Lecture notes: a nanobody on a suppressor of fused domain

The target is a suppressor of fused domain protein from the bacterium Capnocytophaga canimorsus, and the chain shown may be one domain of a longer protein. The binder is a nanobody, which meets its target mainly through three loops, CDR1, CDR2 and CDR3. Residues are numbered sequentially along each chain. Nothing here was measured at the bench: the structures and the effects on binding all come from computation.

Target sequence: MTPSTENIAYAQFLAKAIGINPRVFPYYDNHKINFIDILSIDDPFNTEIAFYSTIGLSDFPNKIAMNDNSMLNIPVELLMFGYKKYDKIGNILANVSACVLLLSL

Starting nanobody: QVQLVESGGGLVRTGGSLRLSCAASGSISSNNRWKWYRQAPGLQREWIATIHTDGNTVYASSVEGRFTGSRENEETVYLYLNNLEPEDTAVYYCEVLVFNIFEPYWGQGTQVTVSS

Predicted starting complex, target first:
Amino acid sequence: MTPSTENIAYAQFLAKAIGINPRVFPYYDNHKINFIDILSIDDPFNTEIAFYSTIGLSDFPNKIAMNDNSMLNIPVELLMFGYKKYDKIGNILANVSACVLLLSL
Amino acid sequence: QVQLVESGGGLVRTGGSLRLSCAASGSISSNNRWKWYRQAPGLQREWIATIHTDGNTVYASSVEGRFTGSRENEETVYLYLNNLEPEDTAVYYCEVLVFNIFEPYWGQGTQVTVSS
Repeated sequence: MTPSTENIAYAQFLAKAIGINPRVFPYYDNHKINFIDILSIDDPFNTEIAFYSTIGLSDFPNKIAMNDNSMLNIPVELLMFGYKKYDKIGNILANVSACVLLLSL
Repeated sequence: QVQLVESGGGLVRTGGSLRLSCAASGSISSNNRWKWYRQAPGLQREWIATIHTDGNTVYASSVEGRFTGSRENEETVYLYLNNLEPEDTAVYYCEVLVFNIFEPYWGQGTQVTVSS
């Protein structure tokens, strides 16, 4: 879950393309060992709104069952927009990311 | 451009202790992450500790319980090396990733040599 060189480049691209004041916050599991990074970028037109993205979720398998019994790996990053005063958005992305990582369906 | 300076390495006997430090040459954003690595001759570089922006610190299993990382401030971190063994002999490097610009900076390394 630690950002790679490619994940740093992804974060740099998003920050430059979307907005201002980029920040990264790690969200930990209960043991504070594993984490997912959540990038926050302010909307330059309304700084009460931020864009949120996972960084590094795409380094892990996200396997989707196909009709023919095969599995397709589709790595993803998750994005969300919202008002900064609703301070749970980062936690929502981190919790959904944990479900993707575990894949214990 | 920021430069990192490691210091505190040296020669120490088995069972001994050292404190390594890593300091940035200028002001950097507080939203950052520091890592310590080491590289013994002929081996790949090994991650040993991560110091998160909130001070939470995670260690590789090879050093957990013996090494302690800490943040002094936004520009300086420490690595306390205790109960050193000859297998800990390596060049120790620090890295900082500064998240406002997503720029990694590396130090030159400091040599730690543990004699039997």

The site on the target combines the N-terminal tail (M1, T2, P3), one face of a helix (N7, I8, A11, Q12) and neighboring strands (R23 to P26, Y28, F35, D37). It is largely greasy, with a few polar or charged points such as Q12, K32 and D37. In the starting model, the binder's CDR1 places N31 on target R23 and V24, and R33 on F35 and D37, the latter through a salt bridge. CDR2 brings H52, D54 and N56 to Y28 and its surroundings. CDR3 lays F99 on V24 and F102 in a pocket lined by A11, Q12, P22, V24 and L39. Each step below is judged against the best design so far.

1. Problem: N56 in CDR2 touches target Y28 and K32, and its side chain hydrogen-bonds to the backbone of K32. What does N56H do? Solution: It is expected to hurt. The model gives no trustworthy placement for the variant, so H56's contacts cannot be read and the reason stays open. N56 remains.

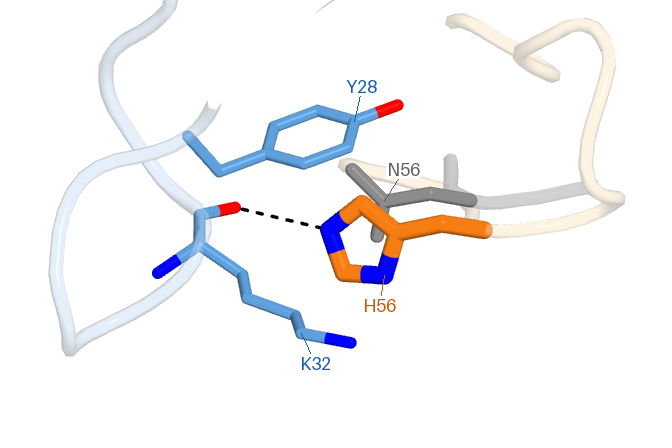
N56H in CDR2 beside target Y28 and K32, with the old side chain gray, the new one orange and the target's residues blue. Each close-up shows one of several predicted models, with close polar atoms joined by dashes; the text goes by what most predictions agree on, which may be fewer bonds.

2. Problem: Three substitutions arrive together: K35R in CDR1, and L97H and I101V in CDR3. K35 sits at the fringe near T2, L97 grazes I8, and I101 gives a backbone hydrogen bond to Q12. Can the interface absorb all three? Solution: The set is expected to hurt badly. The complex is not placed reliably, so neither the contacts nor a culprit among the three can be named. All three original residues stay.

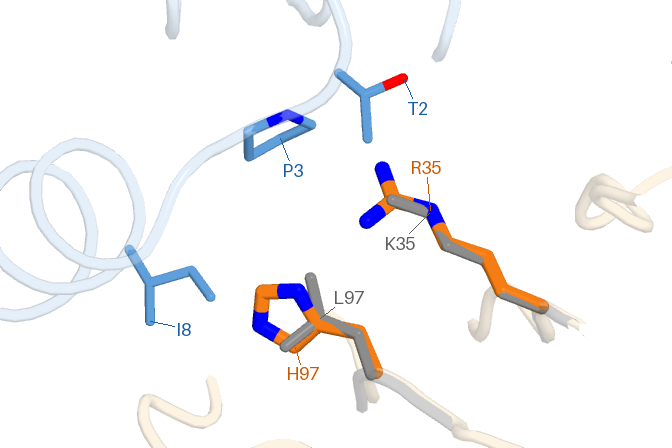
K35R and L97H, laid onto the earlier design's pose, near target T2, P3 and I8.

3. Problem: F102 in CDR3 lies against A11, Q12, P22, V24 and L39, and its backbone hydrogen-bonds to Q12. F102Y keeps the ring and adds a hydroxyl. Is that useful here? Solution: On its own, it is expected to hurt. Y102 does gain a hydrogen bond to D37 and touches P3, I8, A11, V24 and I55. But its backbone bond to Q12 goes, N31 loses R23 and V24, and D54 loses its hydrogen bond to Y28. Perhaps the new polar contact does not repay those losses. F102 stays.

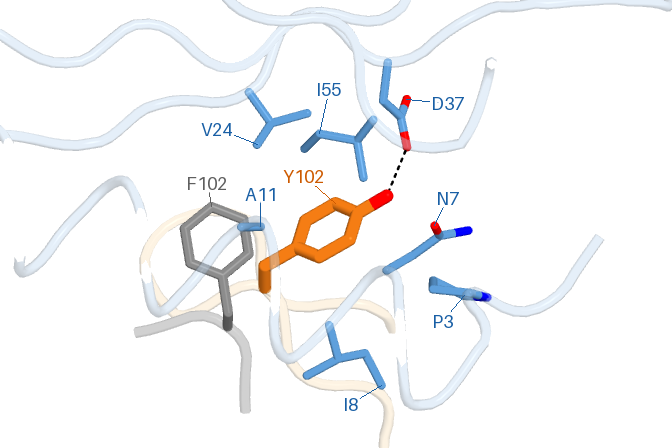
F102Y in CDR3 with target P3, N7, I8, A11, V24, D37 and I55.

4. Problem: N100, in CDR3, only skims P22. Does N100T, one small polar residue for another, matter? Solution: It is expected to make practically no difference. T100 skims P22 just as N100 did, which suggests a position at the edge with little to win or lose. N100 stays.

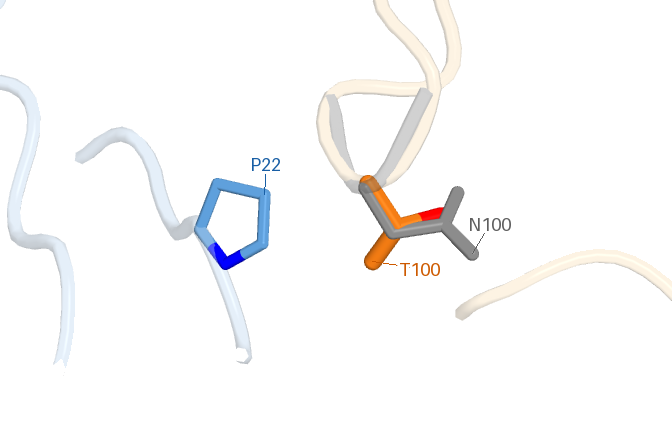
N100T in CDR3 near target P22.

5. Problem: Now N56H and F102Y return together, joined by F99L. In the best design so far, N56 holds Y28 and K32, F99 covers V24, and F102 fills its pocket and bonds to Q12 through its backbone. Does the company change the verdict? Solution: Yes, the trio is expected to help. H56 keeps every contact N56 had, and L99 still covers V24. Y102 bonds to D37 while its backbone holds Q12, a pairing absent when F102Y stood alone. E103 also bonds to Q12, although D54 lets go of Y28. N56H and F102Y each looked harmful singly, and F99L was not tried alone, so the gain belongs to the set. All three are carried forward.

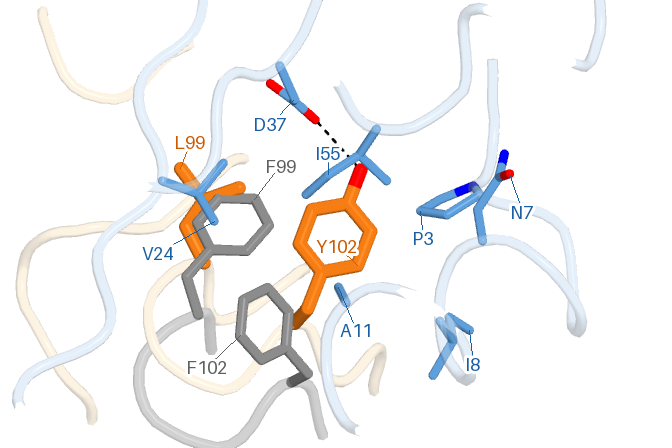
F102Y and F99L in CDR3 with target P3, N7, I8, A11, V24, D37 and I55.

6. Problem: The next set is N31S in CDR1 with E95D and L97F in CDR3. N31 hydrogen-bonds to the backbone of V24, E95 hovers near T2 and P3, and L97 rests on P3. What follows? Solution: The set is expected to hurt. F97 reaches I8 as well as P3, and L99 gains P26, but S31 merely grazes V24 and D95 stays marginal. The shorter serine's lost hydrogen bond is a plausible part of the cause, though the three changes cannot be separated. N31, E95 and L97 stay.

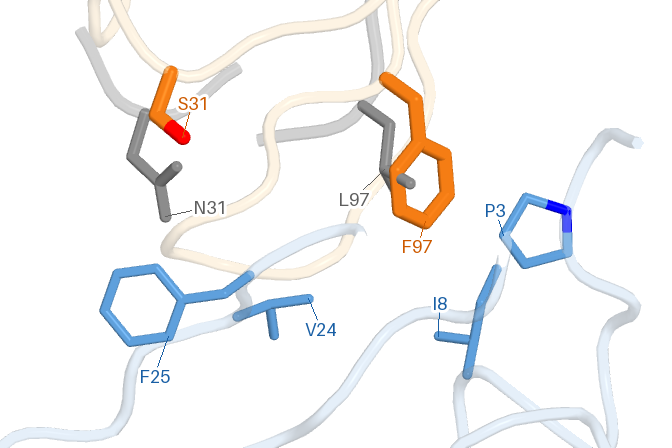
L97F and N31S near target P3, I8, V24 and F25.

7. Problem: I101 in CDR3 contributes a backbone hydrogen bond to Q12. Since the side chain is not the part making that bond, is I101F harmless? Solution: No, it is expected to hurt. F101 keeps the backbone bond, yet N31 loses its bond to V24 and E103 loses Q12. The larger ring may disturb its neighbors. I101 stays.

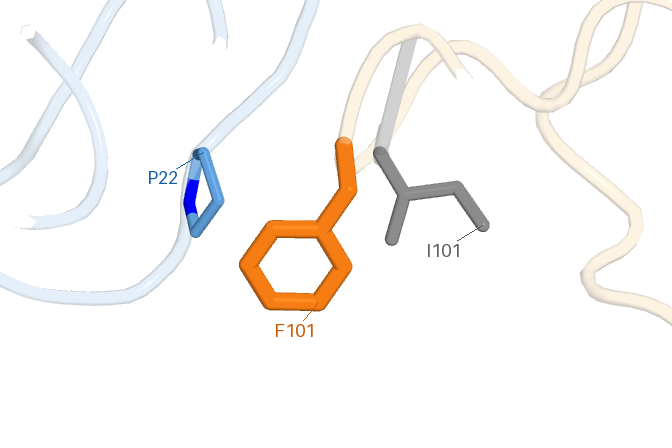
I101F in CDR3 near target P22.

8. Problem: Consider H52L in CDR2 with I101T and Y102L in CDR3. H52 touches Y28 and F35 and hydrogen-bonds to Y28; I101 holds Q12 through its backbone; Y102 sits among P3, N7, I8, A11, V24 and I55 and bonds to D37 and Q12. Can smaller or plainer side chains serve? Solution: Together they are expected to hurt badly, and the model cannot place the complex with confidence. Leucine cannot make the side-chain hydrogen bonds seen at 52 and 102, which may contribute, but no single change can be blamed. H52, I101 and Y102 stay.

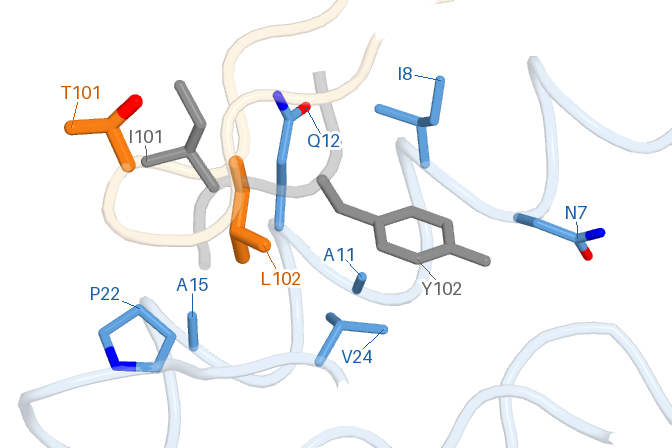
Y102L and I101T in CDR3 with target N7, I8, A11, Q12, A15, P22 and V24.

9. Problem: E103 in CDR3 hydrogen-bonds to Q12. E103Q keeps the length but removes the negative charge. Is the charge needed? Solution: Apparently not, because the substitution is expected to help. Q103 still bonds to Q12, while E95 now bonds to T2 and P104 touches T2. A neutral amide probably suits the equally neutral Q12 at least as well as an acid does. Q103 is carried forward.

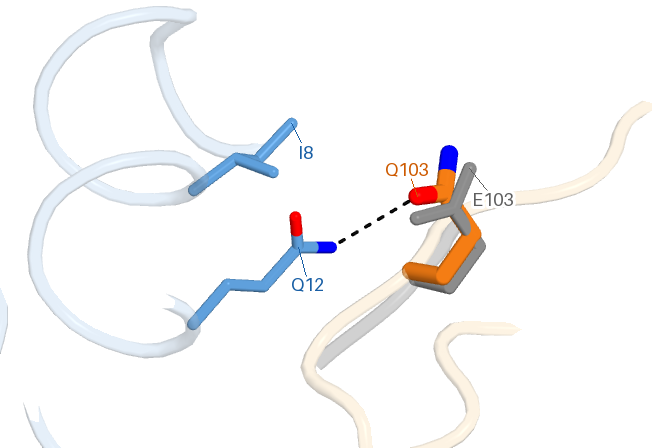
E103Q in CDR3 with target I8 and Q12.

10. Problem: Y102 lies against P3, N7, I8, A11, V24 and I55, bonds to D37, and holds Q12 through its backbone. Would a bigger aromatic do more, as in Y102W? Solution: It is expected to hurt badly. W102 still covers P3, I8, A11, V24 and I55, but the bonds to D37 and Q12 vanish, N7 is out of reach, and Q103 loses Q12. The likely reason is that greasy surface alone does not replace the polar link to D37. Y102 stays.

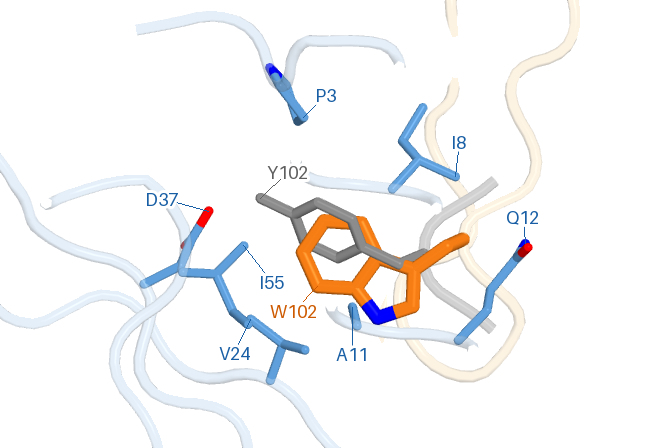
Y102W in CDR3 with target P3, I8, A11, Q12, V24, D37 and I55.

11. Problem: L97 in CDR3 rests on P3. Could L97Y, with its larger, more polar side chain, cover it better? Solution: No, it is expected to hurt badly. Y97 still touches P3, but E95 and P104 both lose T2. The added bulk may crowd this part of the loop. L97 stays.

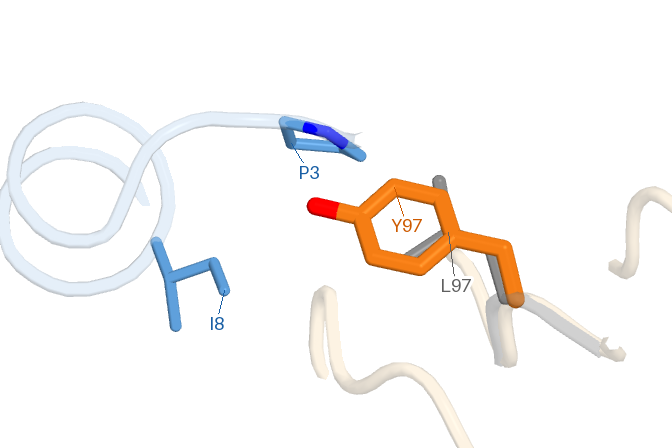
L97Y in CDR3 with target P3 and I8.

12. Problem: H52 in CDR2 touches Y28 and F35. H52L appeared earlier only in a group, so what does it do alone? Solution: It is expected to hurt. L52 keeps Y28 but drops F35, and H56 loses both Y28 and K32. Leucine lacks histidine's ring and polarity, which probably suit the aromatic Y28 and F35. H52 stays.

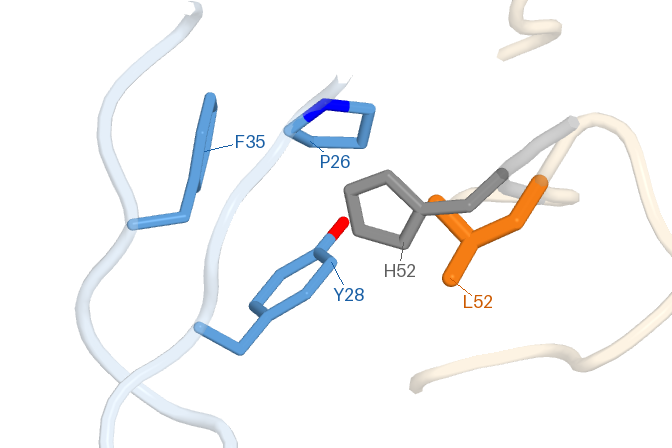
H52L in CDR2 with target P26, Y28 and F35.

13. Problem: P104, near the end of CDR3, touches T2 and I8. Is P104T an acceptable trade? Solution: It is expected to hurt. T104 keeps I8 and loses T2. Threonine is the more polar of the two, possibly a poorer match for greasy I8. P104 stays.

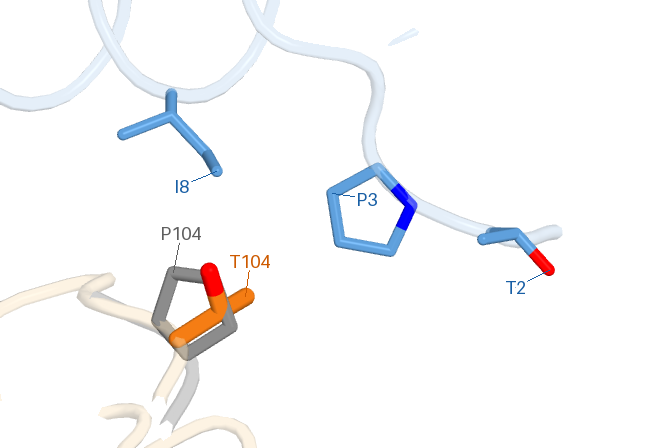
P104T in CDR3 with target T2, P3 and I8.

14. Problem: Return to L97 on P3, this time with L97I, the same atoms in a different branching. Can so small a change register? Solution: It is expected to help. I97 still rests on P3. Oddly, Y102's backbone bond to Q12 and P104's touch on T2 both disappear, so the contacts do not explain the improvement. I97 is carried forward.

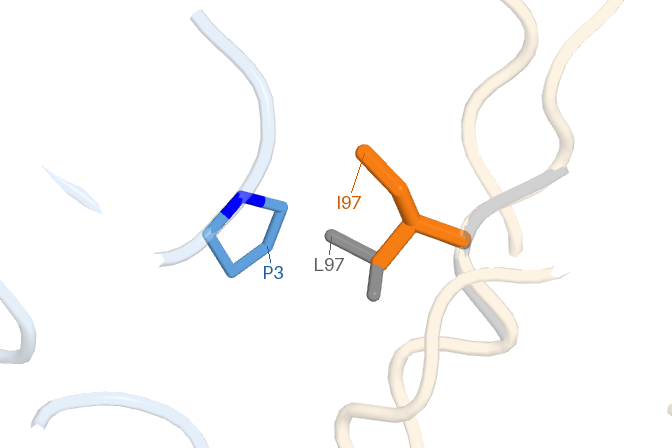
L97I in CDR3 beside target P3.

15. Problem: Take N31F in CDR1 with L99Q and N100D in CDR3. N31 touches R23 and bonds to the V24 backbone, L99 covers V24, and N100 skims P22. What happens when all three change? Solution: The set is expected to hurt badly. F31 finds no lasting contact with the target. Q99 spreads over R23, V24 and F25 and forms a backbone-to-backbone bond with V24, D100 stays marginal, N32 bonds to V24 and D37, and R33 bonds to the M1 backbone. New contacts clearly do not guarantee a better prediction. Losing N31's polar side chain may matter, but the set hides each share. N31, L99 and N100 stay.

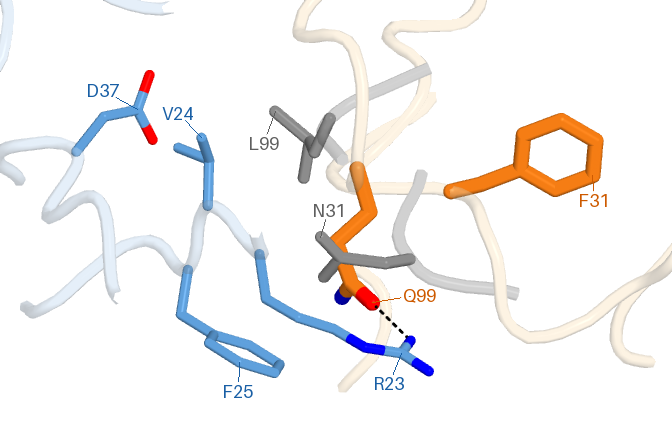
L99Q and N31F with target R23, V24, F25 and D37.

16. Problem: With I97 in place, H52 touches P26 as well as Y28 and F35. Does H52L fare differently against this newer design? Solution: It is again expected to hurt. L52 keeps only Y28, D54 loses its bond to Y28, and H56 loses Y28 and the K32 backbone. The earlier inference holds: a polar ring seems to suit this aromatic patch better than leucine. H52 stays.

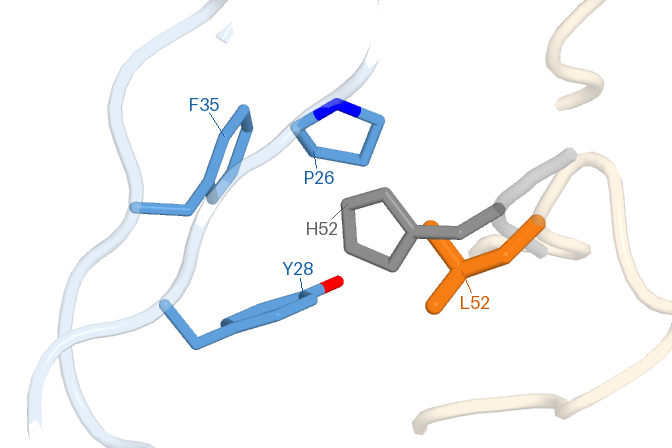
H52L in CDR2 of the newer design with target P26, Y28 and F35.

17. Problem: Now R33P in CDR1, T53V in CDR2 and Y102G in CDR3. R33 touches F35 and forms the salt bridge with D37, T53 lies at the margin near P26, and Y102 fills its pocket and bonds to D37. Does the interface survive? Solution: The set is expected to hurt badly, with no dependable placement of the complex. Proline has no charge to offer D37 and glycine has no side chain to fill a pocket, so either could contribute. R33, T53 and Y102 stay.

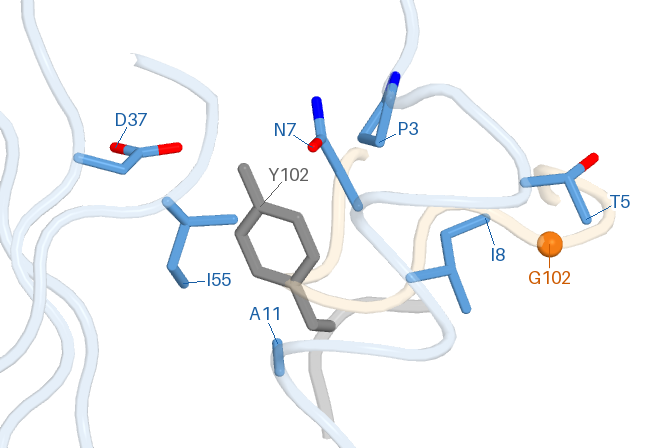
Y102G, laid onto the earlier design's pose, with target P3, T5, N7, I8, A11, D37 and I55.

18. Problem: Next come N31K and R33V in CDR1 with Y102M in CDR3. N31 serves R23 and V24, R33 serves F35 and D37, and Y102 again bonds to D37 from its pocket. Can charge move from 33 to 31 while methionine fills the pocket? Solution: The set is expected to hurt badly, and the placement cannot be trusted. A positive K31 near positive R23, and an uncharged V33 near D37, both look unfavorable on charge, but their shares are unknown. N31, R33 and Y102 stay.

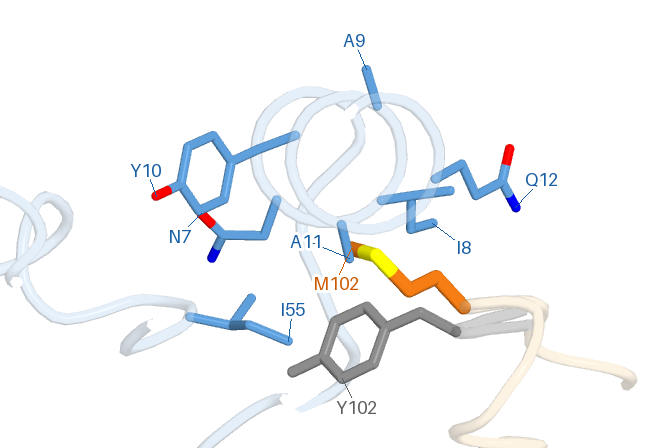
Y102M, laid onto the earlier design's pose, with target N7, I8, A9, Y10, A11, Q12 and I55.

19. Problem: N100T was tried on the starting design. N100 still only skims P22, so does the changed loop around it make T100 matter? Solution: It is expected to leave binding essentially unchanged. T100 skims P22 too, in keeping with a marginal position. N100 stays.

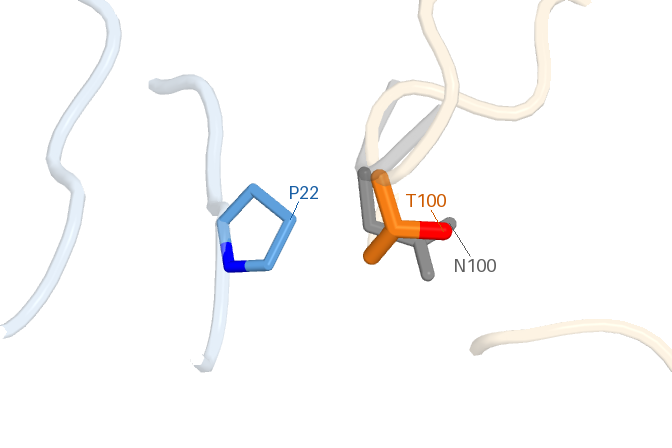
N100T in CDR3 of the newer design near target P22.

The best design overall is the one reached at step 14. It carries N56H, L97I, F99L, F102Y and E103Q, and is predicted to bind far better than the start, though confidence in its modelled interface is only moderate.

Final nanobody: QVQLVESGGGLVRTGGSLRLSCAASGSISSNNRWKWYRQAPGLQREWIATIHTDGHTVYASSVEGRFTGSRENEETVYLYLNNLEPEDTAVYYCEVIVLNIYQPYWGQGTQVTVSS

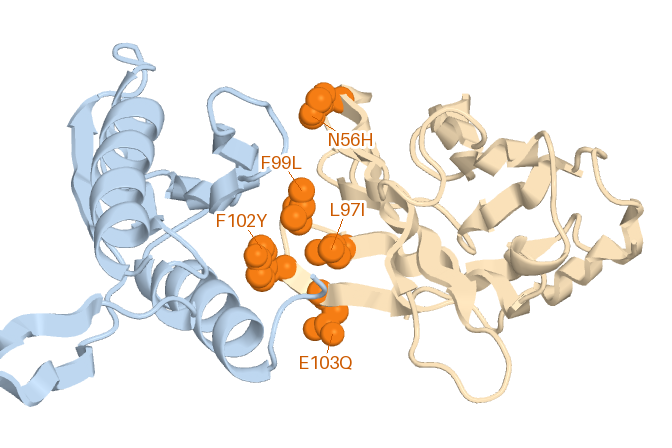
The whole final complex, with the target pale blue, the binder pale orange and the side chains that differ from the start as orange spheres.

What does this target want from a binder? The predictions favor a tyrosine at 102, greasy enough for the pocket around I8, A11, V24 and I55 and polar enough to bond to D37. Tryptophan is predicted to be much worse there, and leucine, glycine and methionine appear only in failing groups. Yet F102Y seemed harmful alone in the starting design, so its value depends on its surroundings.

R33 offers D37 a positive charge, and N31 offers V24 and R23 a small, uncharged polar side chain. Keeping both is prudent, though their replacements were tried only in groups. In CDR2, H52 is better supported: leucine is expected to hurt in two backgrounds. H56 keeps hold of Y28 and K32, but its benefit shows only alongside F99L and F102Y.

Along the rest of CDR3, the predictions favor a compact, branched greasy residue at 97, isoleucine over leucine, and warn against tyrosine. They favor isoleucine over phenylalanine at 101, a neutral glutamine over glutamate at 103 to meet Q12, and proline over threonine at 104. L99 suits greasy V24 but was credited only within its set. Position 100 accepts asparagine or threonine equally, so effort is better spent elsewhere. Above all, avoid added bulk at 97 and 101, avoid giving up the polar links to D37, and do not judge a substitution by its count of new contacts alone.